User: The target is a putative dioxygenase from Pseudomonadota: MAILKFDHFNIRAPRELLDEVKTFYEEVVGLKVGPRPNFPFFGYWLYVENQPILHLMDWGEAPQNDEPSARFLDHVAFACDDLEGFIQKFKGLKVDFSSRSFDLPAGGKLTQLNITDPCGTGVELNFTQP
The starting binder is a nanobody: QVQLQESGGGLVQAGGSLRLSCAASGNTSNIASMGWYRQAPGKERELVASILNVGLPVYADSVKGRFTISRDNAKNTVYLQMNSLKPEDTAVYYCAARVLLPRPEGSNSRPVRDYWGQGTQVTVSS

Co-folded model of the target and the binder:
Amino acid sequence: MAILKFDHFNIRAPRELLDEVKTFYEEVVGLKVGPRPNFPFFGYWLYVENQPILHLMDWGEAPQNDEPSARFLDHVAFACDDLEGFIQKFKGLKVDFSSRSFDLPAGGKLTQLNITDPCGTGVELNFTQP
Amino acid sequence: QVQLQESGGGLVQAGGSLRLSCAASGNTSNIASMGWYRQAPGKERELVASILNVGLPVYADSVKGRFTISRDNAKNTVYLQMNSLKPEDTAVYYCAARVLLPRPEGSNSRPVRDYWGQGTQVTVSS
Repeated sequence: MAILKFDHFNIRAPRELLDEVKTFYEEVVGLKVGPRPNFPFFGYWLYVENQPILHLMDWGEAPQNDEPSARFLDHVAFACDDLEGFIQKFKGLKVDFSSRSFDLPAGGKLTQLNITDPCGTGVELNFTQP
Repeated sequence: QVQLQESGGGLVQAGGSLRLSCAASGNTSNIASMGWYRQAPGKERELVASILNVGLPVYADSVKGRFTISRDNAKNTVYLQMNSLKPEDTAVYYCAARVLLPRPEGSNSRPVRDYWGQGTQVTVSS
């Protein structure tokens, strides 16, 4: 028996925040809204290619996300291509982002772009270059 | 702290138009989004429209095609142009701002806080 792959992560938020989160991940990050089962609660499934890797669901009540002990998940990361294209997109949209690069032990370079989603969660975009 | 000041509400006949304004003041450098919510008597508050800091709008289905949200970044002011108003649009309209607070040391995440205006009444008569 084994873990086969990462499947998805989930964001629960009140309807108002959920629509902002959906717009951010679709328009800023580049995920795509796609087919979702007919659940008895409101939500979205956001896709990379054919995989619904982010599930958004309406919570109903606002969480208290300003509690320090309730926030141990610091960020999520996506493997991406076209570093320069993302930089130009973020500059054009005036997204507040930071950049950091390192040389990899086996050769090549890893560059990270870091942004923040509407819930305050860090979002890291990773780019590997030869 | 962020303070929000709404203006532009009032009484209008069905089919008419109104333009709401919301000016943000105080610590406005980290506003992640601003928008408009409304609450009619006996109903829960609902999103009308919001605009992310990057200029991307979000609309409730009930107002798409009739309302337009826009932002003047230099003035930290958000506008809601409401056209083709219906009696069902009658409500108190609240401006809200979502603010990302300073990043805690060693963190990629940021705390979030919401700020609200006092509300402005919009009444649409038949």
Numbering runs sequentially along each chain. How does the nanobody sit?

Advisor: All structures and binding effects here are computed, not measured. The binder's Ser33, Ser50 and Arg98 converge on target Glu20, and hydrophobic CDR2 residues cover the neighbouring helical surface. CDR3 reaches the target's Asp74, Thr116 and Gly120.

User: Statement: S33H, P111E and V112Q would impair recognition of the target. True?

Advisor: True, recognition is predicted to suffer. Binder Ser33 hydrogen-bonds to target Glu20, and Val112 touches target Cys119. The candidate cannot be placed reliably, so no single substitution can be blamed.

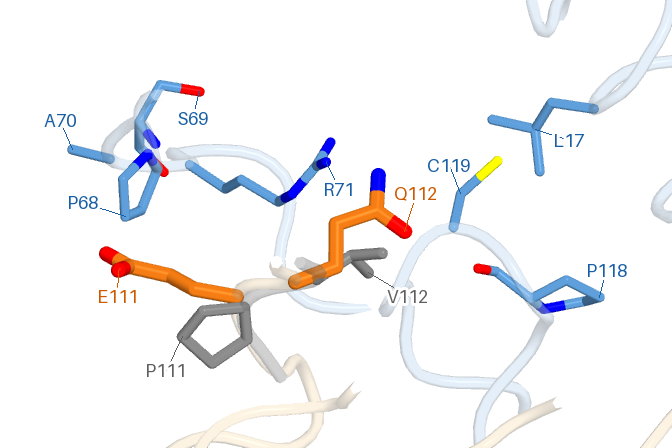
V112Q and P111E near target Pro68 and Cys119, with old side chains gray, new ones orange and target residues blue. Each close-up shows one of several predicted models, with close polar atoms joined by dashes; a bond that most other predictions lack is treated as absent in the text.

User: Do L56T, R98V and V112T disrupt association?

Advisor: Yes, predicted association weakens, and the pose is uncertain. Valine cannot reproduce binder Arg98's salt bridge to target Glu20, which may contribute.

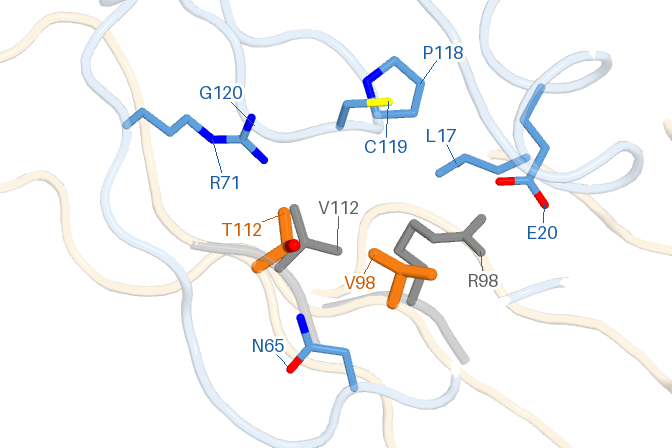
V112T and R98V near target Glu20 and Cys119.

User: With L52V, V58K and R110D, would the complex be more or less stable?

Advisor: Less stable, as modelled, with no dependable pose. Aspartate could repel target Asp96, the partner of binder Arg110, while the other substitutions alter hydrophobic contacts with the helix.

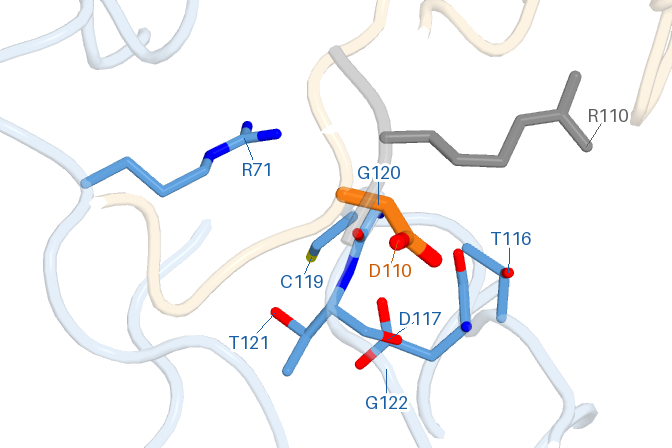
R110D overlaid on the earlier pose, near target Thr116 and Gly120.

User: Classify N108Y with P111G: enhancing, neutral or detrimental?

Advisor: Neutral for predicted affinity. Binder Tyr108 keeps the contacts with target Asp74 and His75 and adds a hydrogen bond to target Arg100. A salt bridge to target Asp66 appears while the one to Asp96 goes, so gains and losses may cancel.

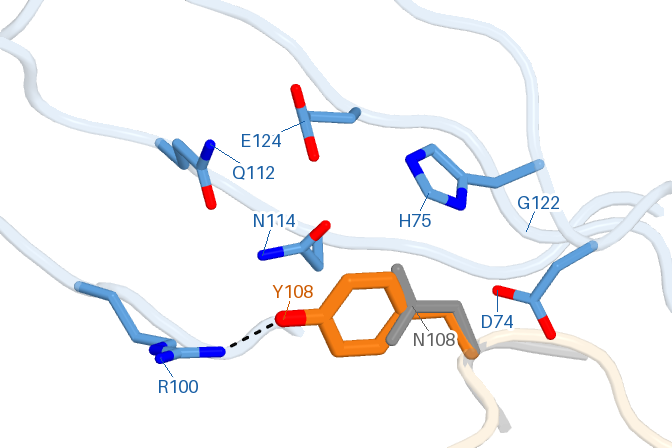
N108Y near target Asp74, His75 and Arg100.

User: Statement: L56I and L100V would impair recognition. True?

Advisor: True in the prediction, and the starting design remains the incumbent. The binder's leucines rest against target Glu27 and Thr116, respectively. Beta-branched replacements may fit poorly, though no trustworthy pose shows how.

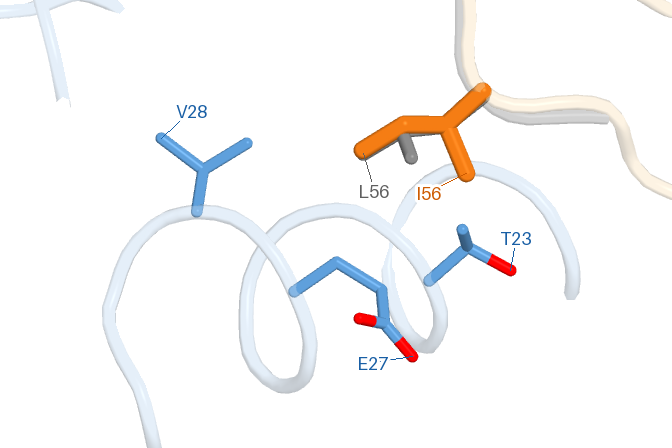
L56I near target Thr23, Glu27 and Val28.

User: Do V54A and L100Y disrupt association?

Advisor: No, predicted association improves, making this the incumbent. Binder Tyr100 keeps leucine's contact with target Thr116 and adds hydrogen bonds to the backbone of Thr116 and Asp117. That plausibly outweighs binder Ala54's fainter contact with target Leu93 and Val95, although neither substitution is tested alone.

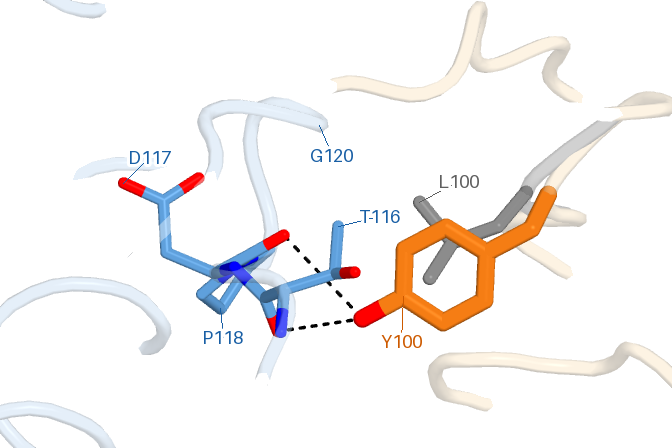
L100Y near target Thr116 and Asp117.

User: Would S50R and P57A make the complex more or less stable?

Advisor: Much less stable, by prediction, and the placement is unreliable. Binder Ser50 hydrogen-bonds to target Glu20. Arginine has a complementary charge but may be too large for that spot.

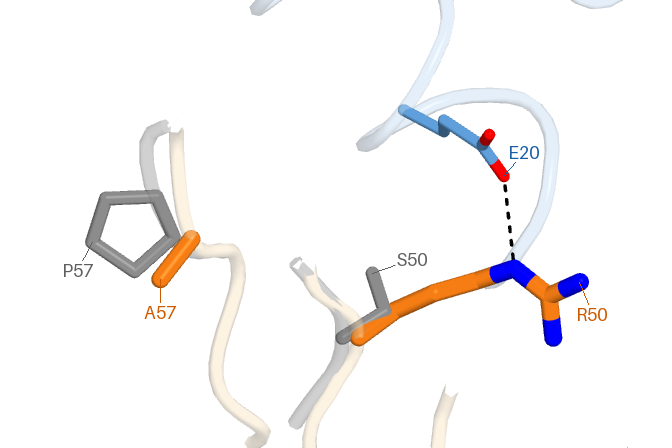
S50R and P57A near target Glu20.

User: How would you classify S109D with V112E?

Advisor: Strongly detrimental to predicted affinity. Binder Ser109 hydrogen-bonds to target Asp74. No clear pose emerges, but adding carboxylates near this acidic surface could cause repulsion.

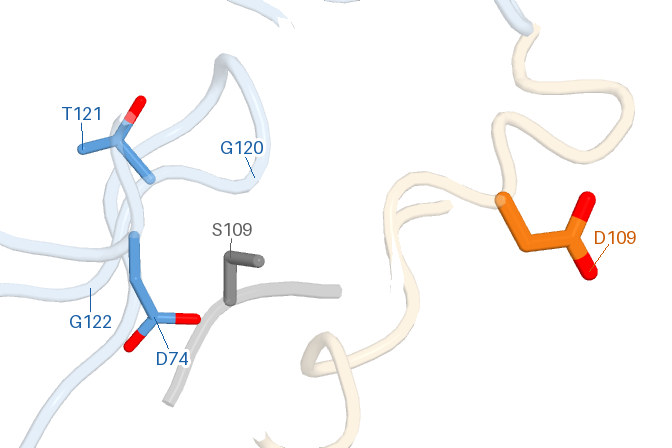
S109D overlaid on the earlier pose, near target Asp74 and Thr121.

User: Statement: R98I and S107I would impair recognition. True?

Advisor: True, the predicted loss is large, and the binder finds no convincing position. Isoleucine can supply neither Arg98's salt bridge to target Glu20 nor Ser107's hydrogen bond to target Asp74.

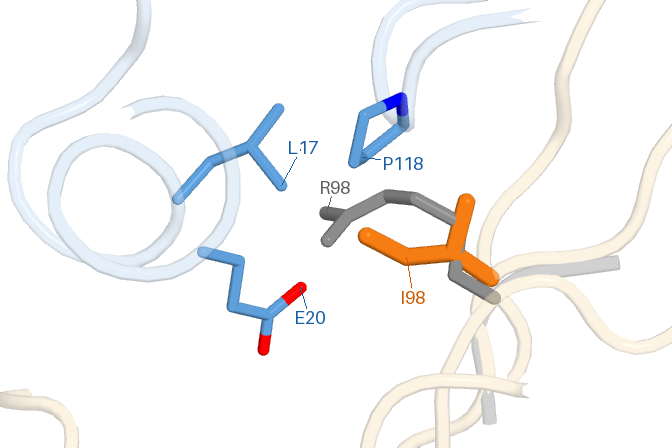
R98I near target Leu17 and Glu20.

User: Do L56F, S107Y and P111L disrupt association?

Advisor: No, they promote modelled association and are carried forward. Binder Phe56 leaves target Thr23, keeps Glu27 and reaches Val28 and Leu93. Tyr107 trades target Asp74 for Pro68 and Ser69, while Leu111 lies along the target's Asp66–Pro68 loop, where proline had no lasting contact. Broader nonpolar contact may explain the gain.

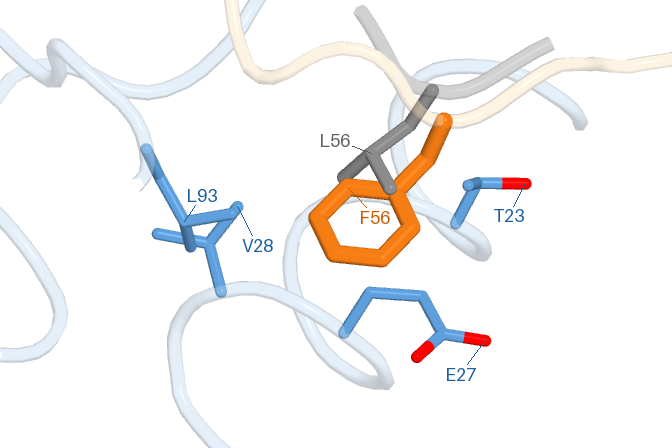
L56F near target Glu27, Val28 and Leu93.

User: With R98V, Y107N and L111K, is the complex more or less stable?

Advisor: Far less stable in the model, with an unresolved pose. The binder gives up its salt bridge to target Glu20 and hydrophobic side chains beside target Pro68. Every candidate replacing Arg98 fares worse, though always with other changes.

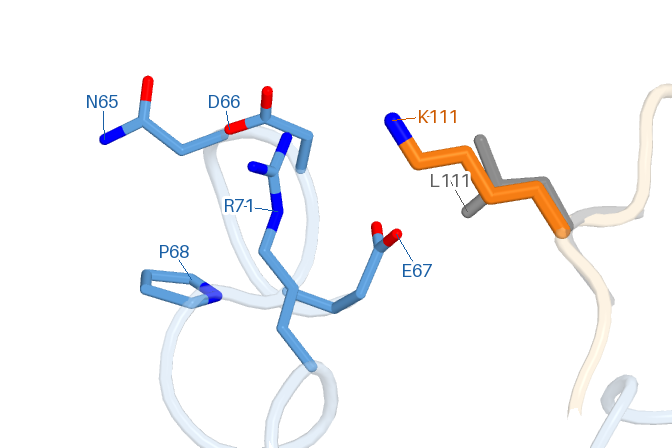
L111K near target Asp66, Glu67 and Pro68.

User: Are S50N and S109Y enhancing, neutral or detrimental?

Advisor: Detrimental, as computed. Binder Asn50 still hydrogen-bonds to target Glu20. Tyr109 touches target Arg71 and Asp74 but loses serine's hydrogen bonds to Asp74, a plausible cost.

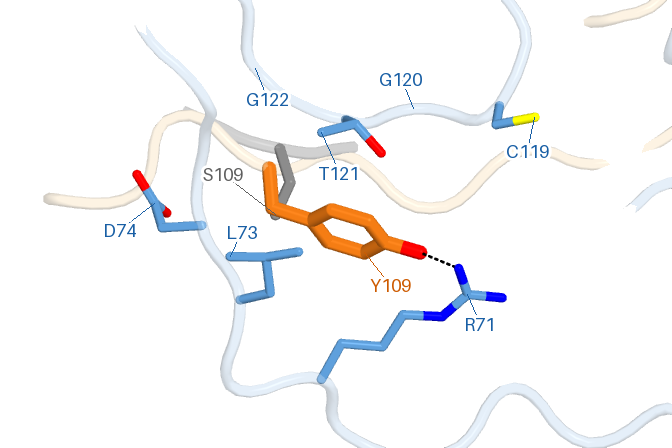
S109Y near target Arg71 and Asp74.

User: Statement: L101K and D114N would impair recognition. True?

Advisor: Not true; predicted recognition improves greatly, giving a new incumbent. Neither original residue has a stable target contact. Binder Lys101 now grazes target Asp66, and binder Asn114 hydrogen-bonds through backbone to target Asn65. Both substitutions make the binder more positive, which may suit this acidic loop.

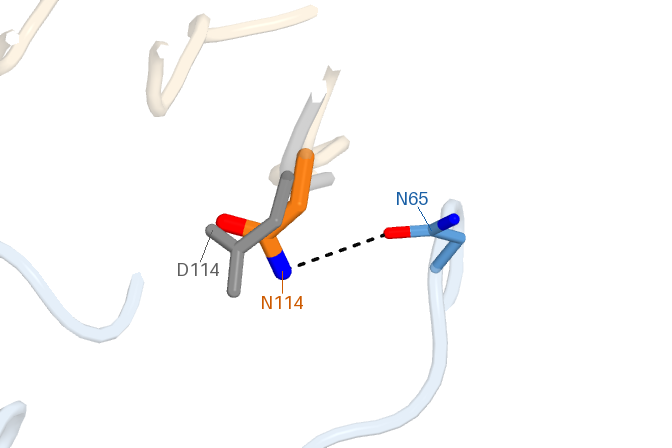
D114N near target Asn65.

User: Do R103F and L111F disrupt association?

Advisor: Yes, severely, according to the prediction. Binder Phe103 still meets target Pro68, while Phe111 keeps target Asp66 and Pro68 but loses Glu67. These modest changes hardly explain the drop; losing a positive charge may matter.

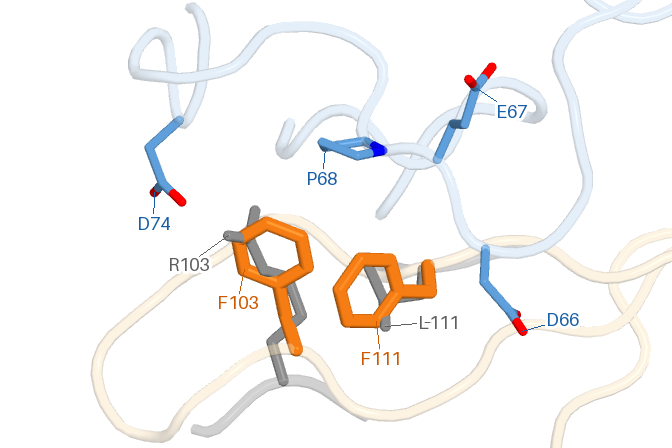
L111F and R103F near target Asp66, Glu67 and Pro68.

User: Would V58T, S109G and L111V leave the complex more or less stable?

Advisor: Less stable, computationally. Binder Thr58 gains a hydrogen bond to target Thr23, but Gly109 keeps only the backbone bond to target Asp74, and Val111 misses target Pro68. The shorter CDR3 side chains probably give up too much.

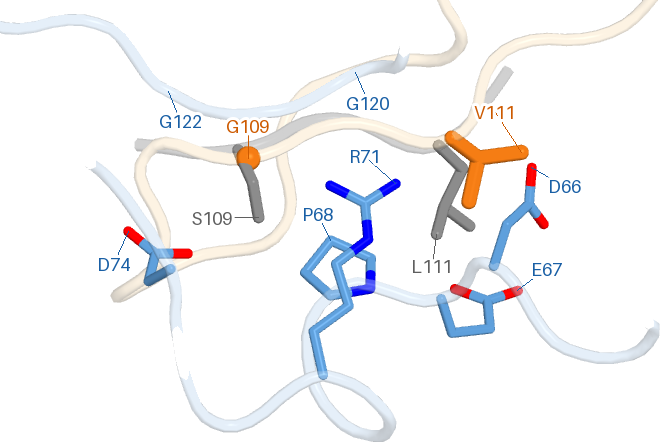
S109G and L111V near target Pro68 and Asp74.

User: Classify F56L, Y100L and N108R.

Advisor: Strongly detrimental in the model. Binder Arg108 gains a salt bridge to target Glu124. However, Leu56 loses target Val28 and Leu93, and Leu100 loses the hydrogen bonds to the target backbone, consistent with the aromatic residues being valuable.

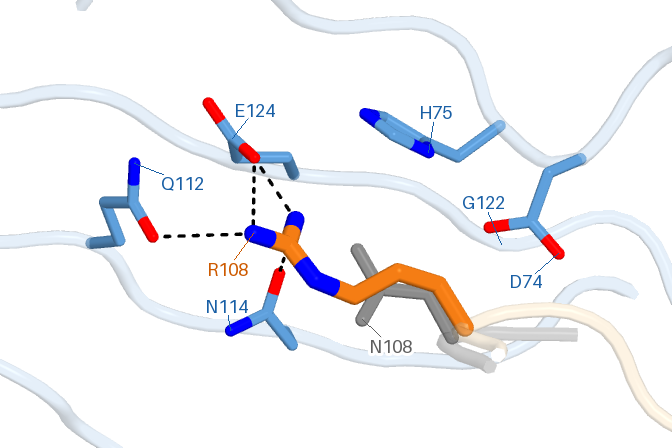
N108R near target Asp74, His75 and Glu124.

User: Statement: A54V, L111G and N114R would impair recognition. True?

Advisor: True, predicted recognition falls sharply. Binder Val54 sits more firmly against target Leu93 and Val95, but Gly111 lets go of the target loop, and Arg114 swaps target Asn65 for a salt bridge to Glu16. Weakening the hold on that loop is a likely cost.

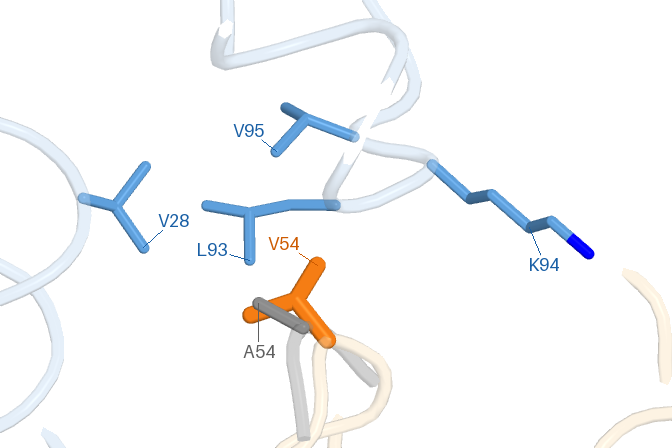
A54V near target Leu93 and Val95.

User: Do F56Y, S109L and R113Y disrupt association?

Advisor: Yes, predicted association is much weaker. Binder Tyr56 retains phenylalanine's contacts, but Leu109 loses the side-chain hydrogen bond to target Asp74, and Tyr113 loses the salt bridge to target Asp66. Those polar losses may be responsible.

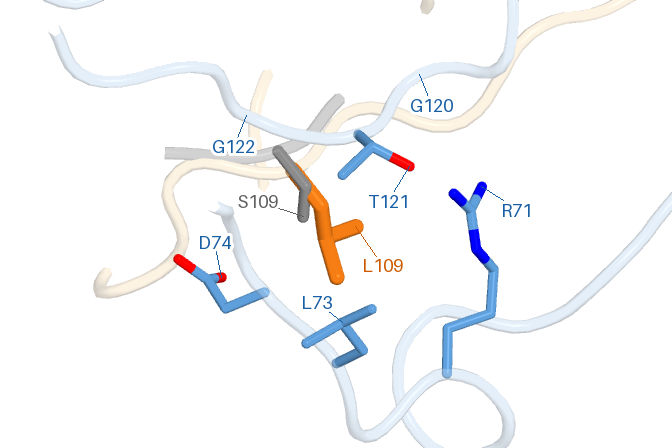
S109L near target Arg71 and Asp74.

User: Which design is best overall?

Advisor: The incumbent carrying V54A, L56F, L100Y, L101K, S107Y, P111L and D114N has a confidently modelled interface and far better predicted binding than the start.
Its sequence is: QVQLQESGGGLVQAGGSLRLSCAASGNTSNIASMGWYRQAPGKERELVASILNAGFPVYADSVKGRFTISRDNAKNTVYLQMNSLKPEDTAVYYCAARVYKPRPEGYNSRLVRNYWGQGTQVTVSS

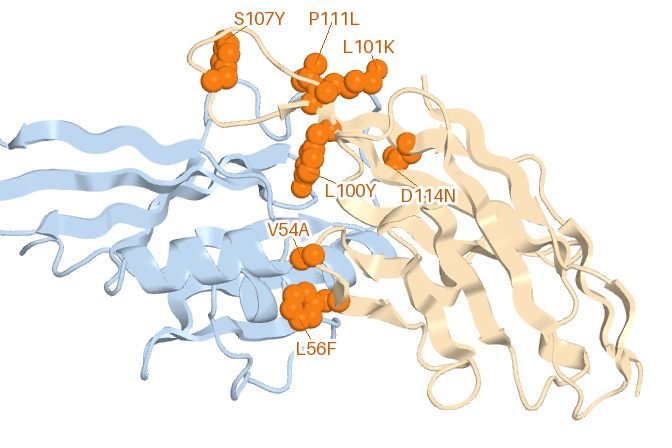
The final complex, with target pale blue, binder pale orange and changed side chains as orange spheres.

User: What does this target want from a binder?

Advisor: The predictions favor small hydroxyl side chains at binder positions 33 and 50, plus Arg98, around target Glu20. They favor hydrophobic Leu52 and Val58 on that helix, Phe56 reaching target Val28 and Leu93, and Tyr100 bonding to the backbone of target Thr116 and Asp117.

In the rest of CDR3, they favor Ser109 at target Asp74, Arg110 at target Asp96, and Leu111, Arg113 and neutral Asn114 along the target's Asn65–Pro68 loop, with Lys101 and Arg103 nearby. They disfavor adding acidic residues to CDR3, removing its arginines, or replacing Ser109 or Leu111. Because the substitutions come in groups, each single-position preference remains an inference.